Minibinder variants against a Bacteroidales flavodoxin

A loop tryptophan, flanked by a second tryptophan and a histidine, marks the site where an 81-residue minibinder meets its target, a flavodoxin from Bacteroidales. Every structure and binding outcome described here is computed, and none is measured.

Target sequence: MKRKTFNMLLSAVLCLSICSCSKFTGSKEPLYVGDDITPDTTRCVLVAYFSRSGNTERVAIAIAEHTDGVLYRIERKEPYPDDFKDCASEAKSELNDSIFPALRDTIVDFDKYDVIFVGCPVWWHTAPMPVLSFLKKSGYDFSGKIVVPFCSYANMFPYETLLEIVNATPNSLHPNGFISEEGDTTGIAQWLDDINLKLK

Starting binder: MSIFGLRNYVERLQAIVLQQYKYYKEKGADISLEEVVKQFREWVDPIEEYEKNNGPSDSDMYDPEEEREALDKIIKKYLGL

Computed backbone of the complex, before any changes:
């Protein structure tokens, strides 16, 4: 855990030559060292995601297509308001007050999955609280599994959001995650190949 | 300093800015805390202006007034004001 968190220091050296002249959107580099994954085509894959606007859902579907992964939509038991401002306000309160919302669905036979992709949008500079409920309050055992973060973002803090997922699963292996601008799936096949999780 | 134990949005933003400043100083960058804060502030204004003309992005959530206030307080807090 500590070594993974300190990757931020290494990445900052590359940003110094760029940041004085460019728009700042948080880290432009990964904030943890991706674990090496041995190729193995027998792994059972879950693609767990939270998505409001469909951006993260598009990424999740593309991952599932390349991995034969089972899609699992993370949803609050009580839906967020449909209105964007009301949703944003409620999400902010959850974060500020450390409220882990109850989730609608339970995964049957979670232990069979060897690889768990976990995806979300960037909300309030971090992962939405339903994702943390899934990781920390649902009773699932992530120990020894491969947990791969991904996110969709518009402007800010995608790598910081991936790191939130990594830090919530400290006993898992974490290959490099994926960041998507507004649900763009370009590069997913190559990324999955680079981390040795591409099936097809 | 780990930002992932902080749940308060304002405290998290301030911690991120200070962590970025410490990275720069540890790597020998000739940059002030004021300049790092300015860099973060420069993102707030253009995003707000874009959203006024085009509507908010569903992918990012932020509060520009609250962020400006939080950023301004970093300087005061760390310069002993």
């Amino acid at each position: 855990m500590k070594r993974k968190t300190f990757n931020m220091l290494l990445s900052a050296v590359l940003c110094l030559s760029i940041c004085s002249c460019s728009k700042f959107t948080g880290s432009k580099e990964p904030l943890y060292v991706g674990d090496d994954i041995t190729p193995d085509t027998t792994r059972c894959v879950l693609v767990a995601y939270f998505s409001r606007s469909g951006n993260t859902e598009r990424v999740a579907i593309a991952i599932a297509e390349h991995t034969d992964g089972v899609l699992y939509r993370i949803e609050r038991k009580e839906p967020y308001p449909d209105d964007f401002k009301d949703c944003a306000s409620e999400a902010k309160s959850e974060l500020n007050d450390s409220i882990f919302p109850a989730l609608r669905d339970t995964i049957v036979d979670f232990d069979k999955y060897d690889v768990i992709f976990v995806g979300c949008p960037v909300w309030w500079h971090t992962a939405p609280m339903p994702v943390l409920s899934f990781l920390k309050k649902s009773g699932y055992d992530f120990s020894g599994k491969i947990v791969v973060p991904f996110c969709s973002y518009a402007n800010m803090f995608p790598y910081e959001t991936l790191l939130e997922i990594v830090n919530a699963t400290p006993n898992s292996l974490h290959p490099n995650g994926f960041i998507s601008e507004e649900g763009d799936t370009t590069g997913i096949a190559q990324w999955l190949d680079d981390i040795n999780l591409k099936l097809k | 300093m780990s930002i992932f134990g902080l749940r308060n949005y304002v405290e998290r933003l301030q911690a991120i800015v200070l962590q970025q400043y410490k990275y720069y100083k540890e790597k020998g960058a000739d940059i002030s805390l004021e300049e790092v804060v300015k860099q973060f502030r420069e993102w707030v204004d253009p995003i707000e202006e874009y959203e006024k003309n085009n509507g908010p992005s569903d992918s990012d959530m932020y509060d520009p007034e609250e962020e400006r206030e939080a950023l301004d307080k970093i300087i005061k807090k760390y310069l002993g004001l």

That tryptophan is target W124, and binder Y9, M61 and D63 all lie against it. Each design is built from, and compared with, the best one so far, called the reference. Residues belong to the binder unless assigned to the target.

Design 1 makes the edit F4L in the N-terminal loop, where the phenylalanine rests on target E160 and L163. It is predicted to bind better and becomes the reference. The leucine lies against target N167 instead, while I3 takes over target E160, L13 reaches target F157 and W43 meets target T25. The smaller side chain may let the loop settle more comfortably.

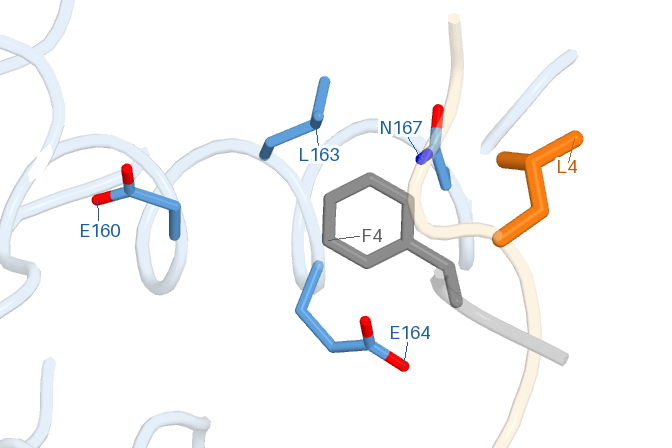
F4L beside target E160, L163, E164 and N167, with the old side chain gray, the new one orange and target residues blue. Dashes in these pictures mark polar contacts in a single prediction; only those that persist from model to model count as bonds in the text.

Design 2 pairs K27V with E66Y. K27, in helix 1, only grazes target L10, while E66, in helix 3, forms a salt bridge with target K92. The predicted loss is large, and both edits are dropped. The binder cannot be placed reliably, so there are no new contacts to read. Losing the salt bridge is a plausible cause, but neither edit is tested alone.

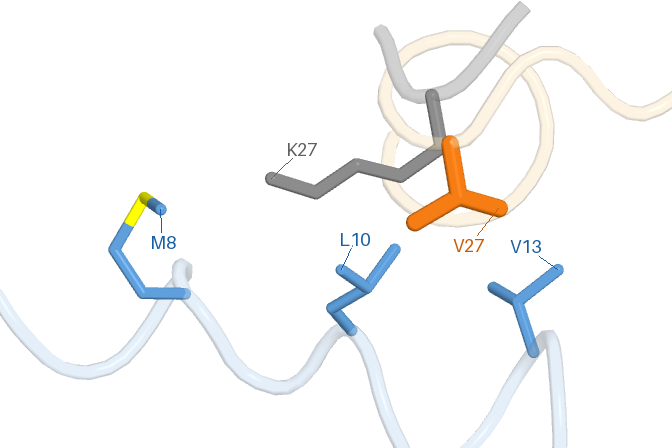
K27V laid onto the reference pose, near target M8, L10 and V13.

Design 3 tries L4I on the leucine touching target N167. Predicted binding is essentially unchanged, and leucine stays. Isoleucine touches the same residue, and D58 gains contact with target F84. In this pose, the branching of the side chain seems to matter little.

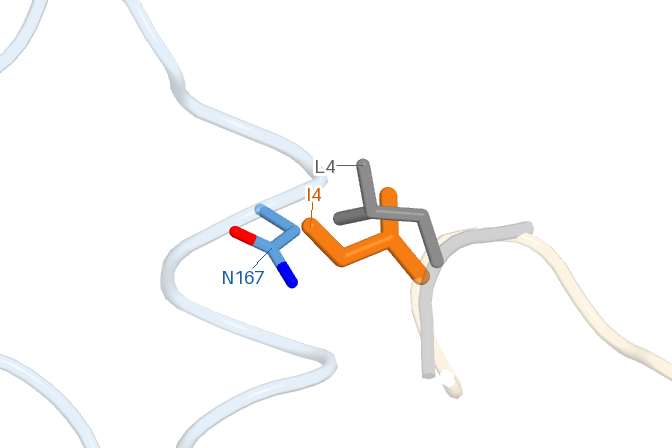
L4I next to target N167.

Design 4 combines Y9A and R12K in helix 1. Y9 lies against target K92, W124 and H125. R12 hydrogen-bonds to the backbone of target H125 and E160 and forms a salt bridge with target E164. The pair is predicted to bind worse and is not kept. Of the ring's partners, alanine retains only target W124. Lysine preserves the salt bridge but not the backbone bonds, and L13 leaves target H125. The missing ring, the missing guanidinium group or both could be responsible.

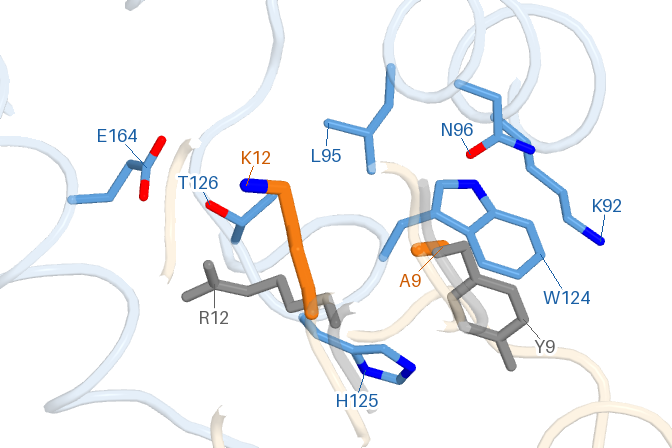
Y9A and R12K among target K92, W124, H125, T126 and E164.

Design 5 places P56I and M61L in the loop between helices 2 and 3. P56 touches target F84. M61 fills a pocket of target F84, C87, A88, W123 and W124, its backbone bonded to those of target V122 and W124. A large predicted loss follows, and the reference stands. No dependable pose emerges. Proline may have been holding the loop's shape, or branched leucine may fit the pocket poorly.

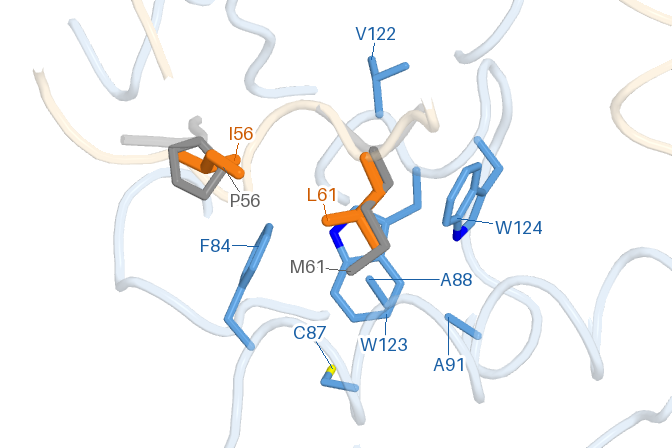
P56I and M61L with target F84, C87, A88, W123 and W124.

Design 6 carries Y9I, replacing the ring that rests on target K92, W124 and H125. It is predicted to bind worse, so tyrosine stays. Isoleucine touches target K92, L95, N96 and W124 but misses target H125. R12 also loses its bond to that histidine's backbone, and I3 and L4 shed contacts. Alanine misses the histidine too, which suggests that the ring's reach is useful here.

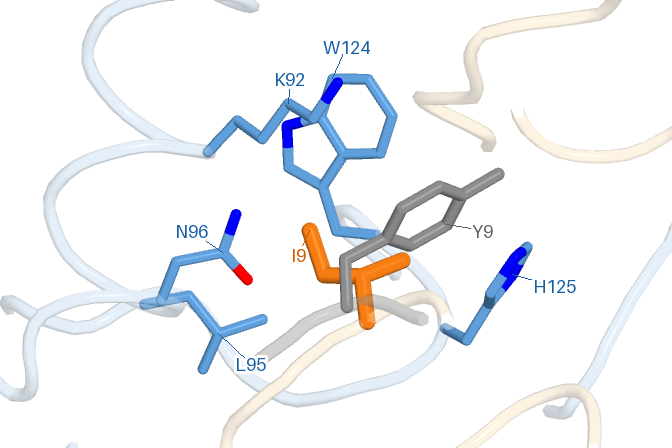
Y9I among target K92, L95, N96, W124 and H125.

Design 7 joins Q20R to M61F. Q20, in helix 1, has no consistent partner in the reference, and M61 occupies the pocket beside target W124. The result is a predicted gain, and both edits carry forward. R20 forms a salt bridge with target E160, bonds to the backbone of target E29 and leans on target L31. F61 keeps methionine's contacts and adds target A91. The binder also shifts, bringing I3 to target T126 and L4 to target F100 and M129. A new charge pair and a fuller aromatic pocket could both help, but their shares cannot be separated.

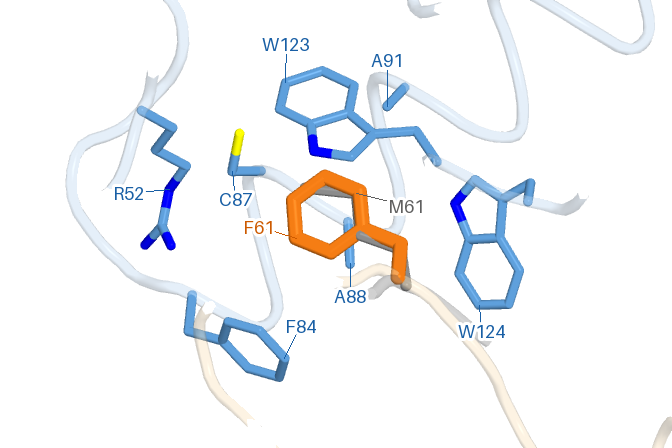
M61F among target F84, C87, A88, A91, W123 and W124.

Design 8 introduces E67M in helix 3, where the glutamate hydrogen-bonds to target H125 and touches target F157. This gives a predicted loss and is set aside. Methionine lies against target M156 and F157 without the hydrogen bond, and Y9 loses contact with target W124. Nonpolar contact apparently does not make up for the polar link to the histidine.

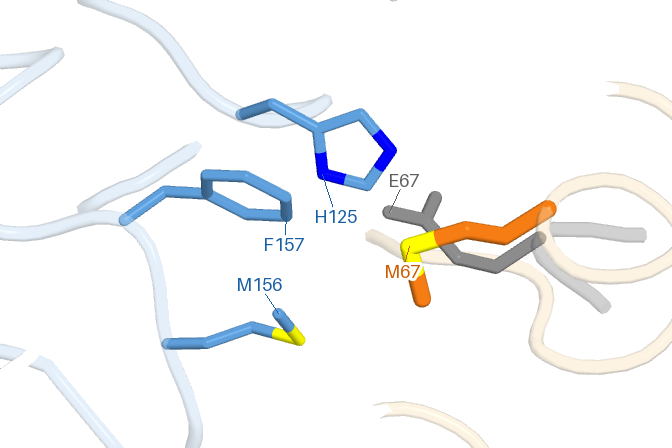
E67M beside target H125, M156 and F157.

Design 9 makes E51Q in helix 2, at a glutamate that only brushes target N155. It is predicted to bind better and becomes the reference. Glutamine hydrogen-bonds to that asparagine, perhaps because an amide can donate as well as accept. G5 also gains a backbone bond to target S98, and L13 regains target H125, although S59 loses its bond to target E182.

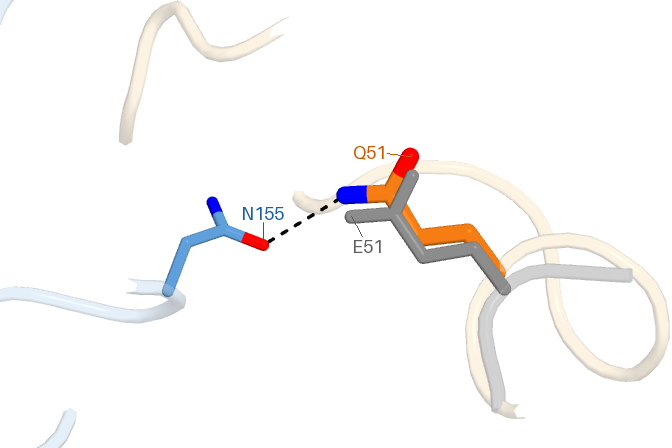
E51Q next to target N155.

Design 10 tests A29K at a loop alanine resting on target F6. The prediction hardly moves, and alanine is retained. Lysine gives up that contact and only skims target E29, so this spot probably contributes little.

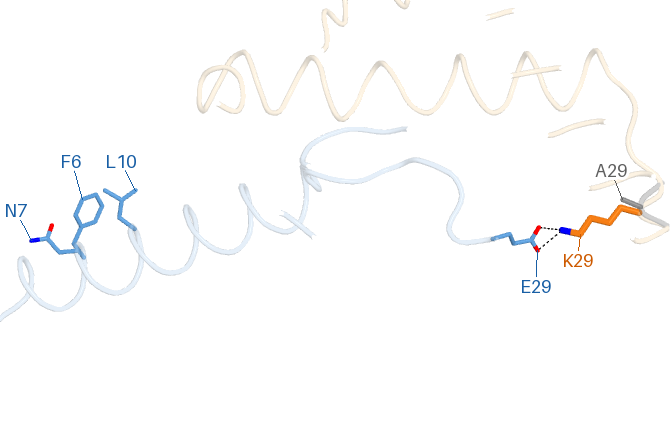
A29K near target F6, N7, L10 and E29.

In design 11 the edit is R20H. The arginine pairs with target E160, touches target L31 and bonds to the backbone of target E29 and P30. The variant is predicted to bind worse, and arginine stays. Histidine still touches target L31 and hydrogen-bonds to target E160, but the salt bridge and backbone bonds disappear. A shorter, mostly neutral side chain seems unable to span both parts of the site.

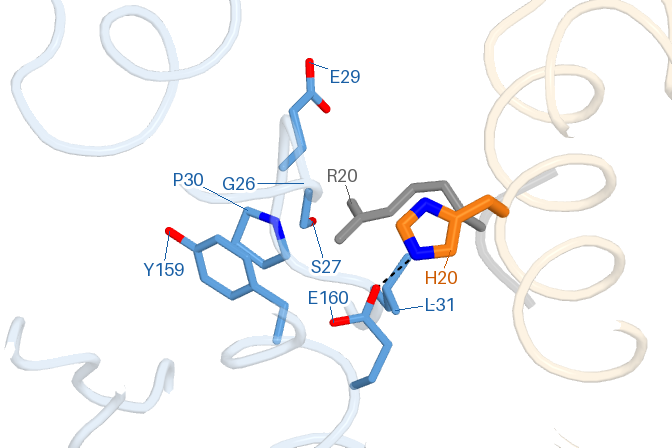
R20H with target E29, P30, L31 and E160.

Design 12, E67D, shortens the acid that bonds to target H125 and touches target F157. Predicted binding is about level, leaving the reference in place. Aspartate loses the phenylalanine contact but keeps the hydrogen bond. Methionine does the reverse, so the two variants together point to the bond as the more valuable interaction.

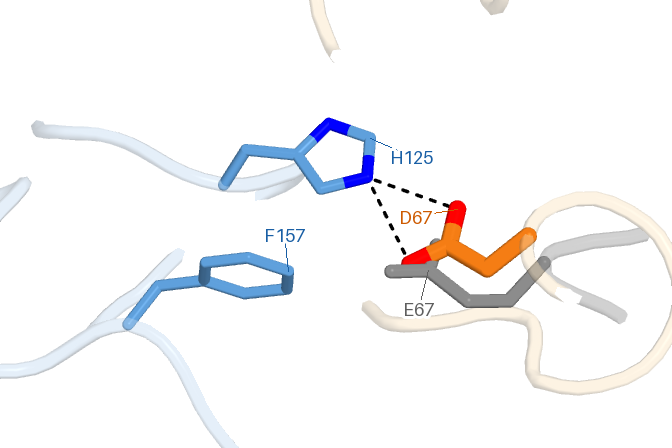
E67D beside target H125 and F157.

Design 13 applies D63G to a loop aspartate lying against target W124. It is predicted to bind far worse and is discarded. Glycine scarcely reaches the tryptophan. Farther away, R12 loses a bond to target H125, and R20 and Y23 lose contacts with target P30, though D58 gains a salt bridge with target R52. Besides removing a contact, glycine may loosen the loop that presents F61.

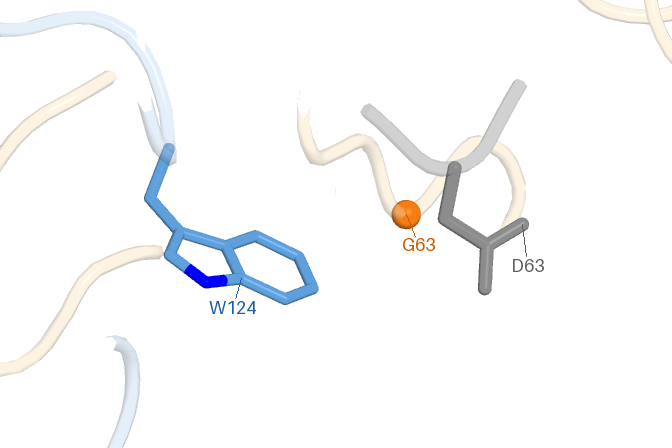
D63G next to target W124.

Design 14 uses R20E to reverse the charge of the residue linking target E160 with the backbone of target E29 and P30. The predicted loss is large, and the reference holds. Glutamate makes only glancing contact with target G26 and S27. The binder moves, losing the bonds from S2 to target E164 and from G5 to target S98. Repulsion from target E160 would explain why glutamate fares worse than histidine.

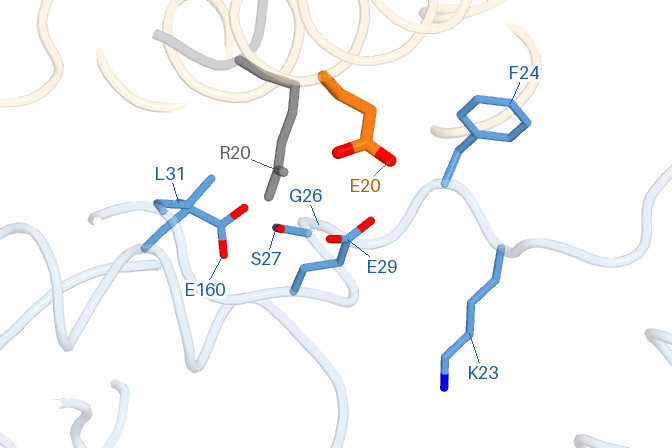
R20E near target G26, S27, E29, L31 and E160.

Design 15 combines M1S and L13T. M1 is only faintly in contact with target E164 and N167, while L13, in helix 1, sits on target H125 and F157. There is no clear predicted change, and neither edit is adopted. S1 stays marginal, T13 hydrogen-bonds to target H125, and L6 gains contacts with target N96 and D97. These may offset the lost leucine packing.

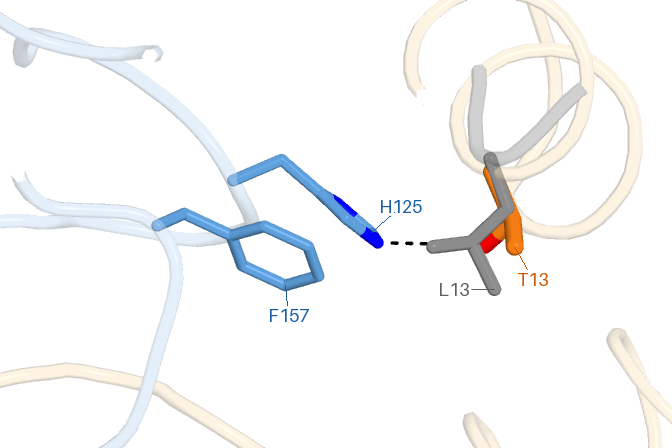
L13T beside target H125 and F157.

Design 16 brings together I3H and I47S. I3 touches target T126 and bonds through its backbone to target E164, and I47, in helix 2, covers target N155 and M156. The pair is predicted to bind far worse and is dropped. In an altered pose, histidine hydrogen-bonds to target T126 but lacks the bond to target E164, and serine finds no lasting partner. The vacated I47 patch is a reasonable suspect, though I3H may contribute.

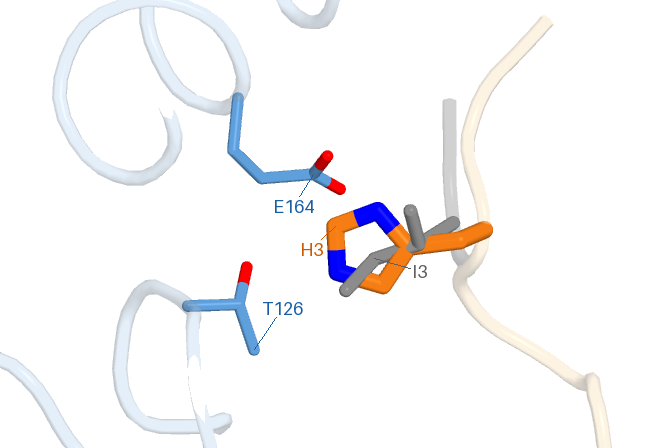
I3H with target T126 and E164.

Design 17 makes F61E, replacing the ring enclosed by target F84, C87, A88, A91, W123 and W124. The outcome is a large predicted loss, and phenylalanine stays. The modelled complex is too uncertain to show contacts. The likely problem is the cost of burying a charge in a nonpolar pocket.

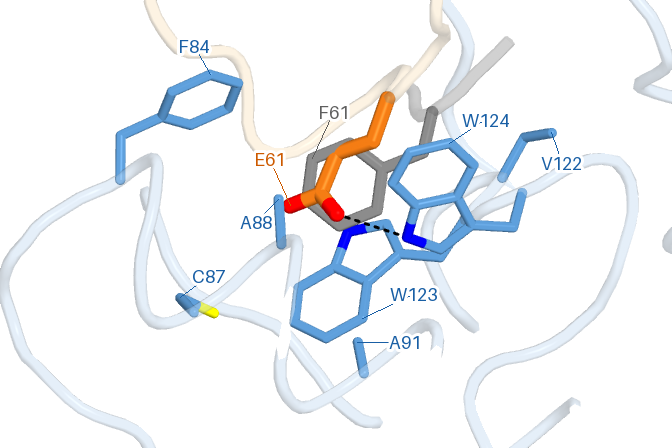
F61E with target F84, C87, A88, A91, W123 and W124.

The best overall is design 9, which carries F4L, Q20R, E51Q and M61F. It is predicted to bind far better than the start, with a confidently modelled interface.

Final binder: MSILGLRNYVERLQAIVLQRYKYYKEKGADISLEEVVKQFREWVDPIEEYQKNNGPSDSDFYDPEEEREALDKIIKKYLGL

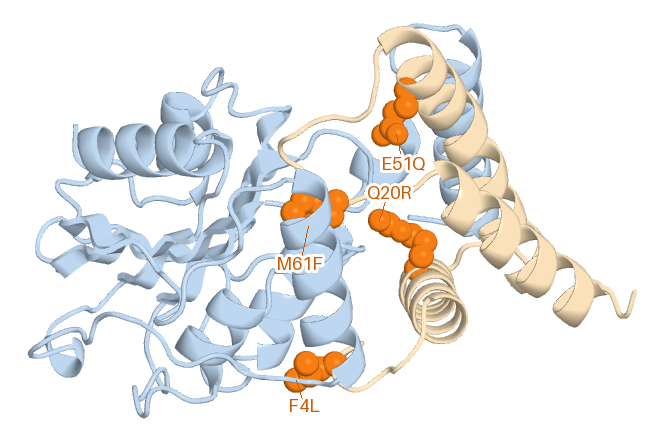
The whole final complex, with the target pale blue, the binder pale orange and side chains that differ from the start as orange spheres.

The predictions favor a large nonpolar residue at binder position 61, phenylalanine in the best design, filling the pocket beside target W124 while its backbone pairs with the target's. Around that tryptophan and target H125, they favor tyrosine at 9, aspartate at 63 and a hydrogen-bonding acid of either length at 67. Position 20 does best with arginine, whose length and charge suit both target E160 and the backbone of target E29 and P30. Glutamine at 51 suits target N155, and an aliphatic residue suits position 4. R12, I47, P56 and E66 look worth keeping, though each is changed only alongside another edit. Positions 1, 13 and 29 appear more tolerant.

The changes to avoid, on these predictions, are an acid at 20 or 61, glycine at 63, loss of the ring at 9, and trading the hydrogen bond at 67 for nonpolar contact.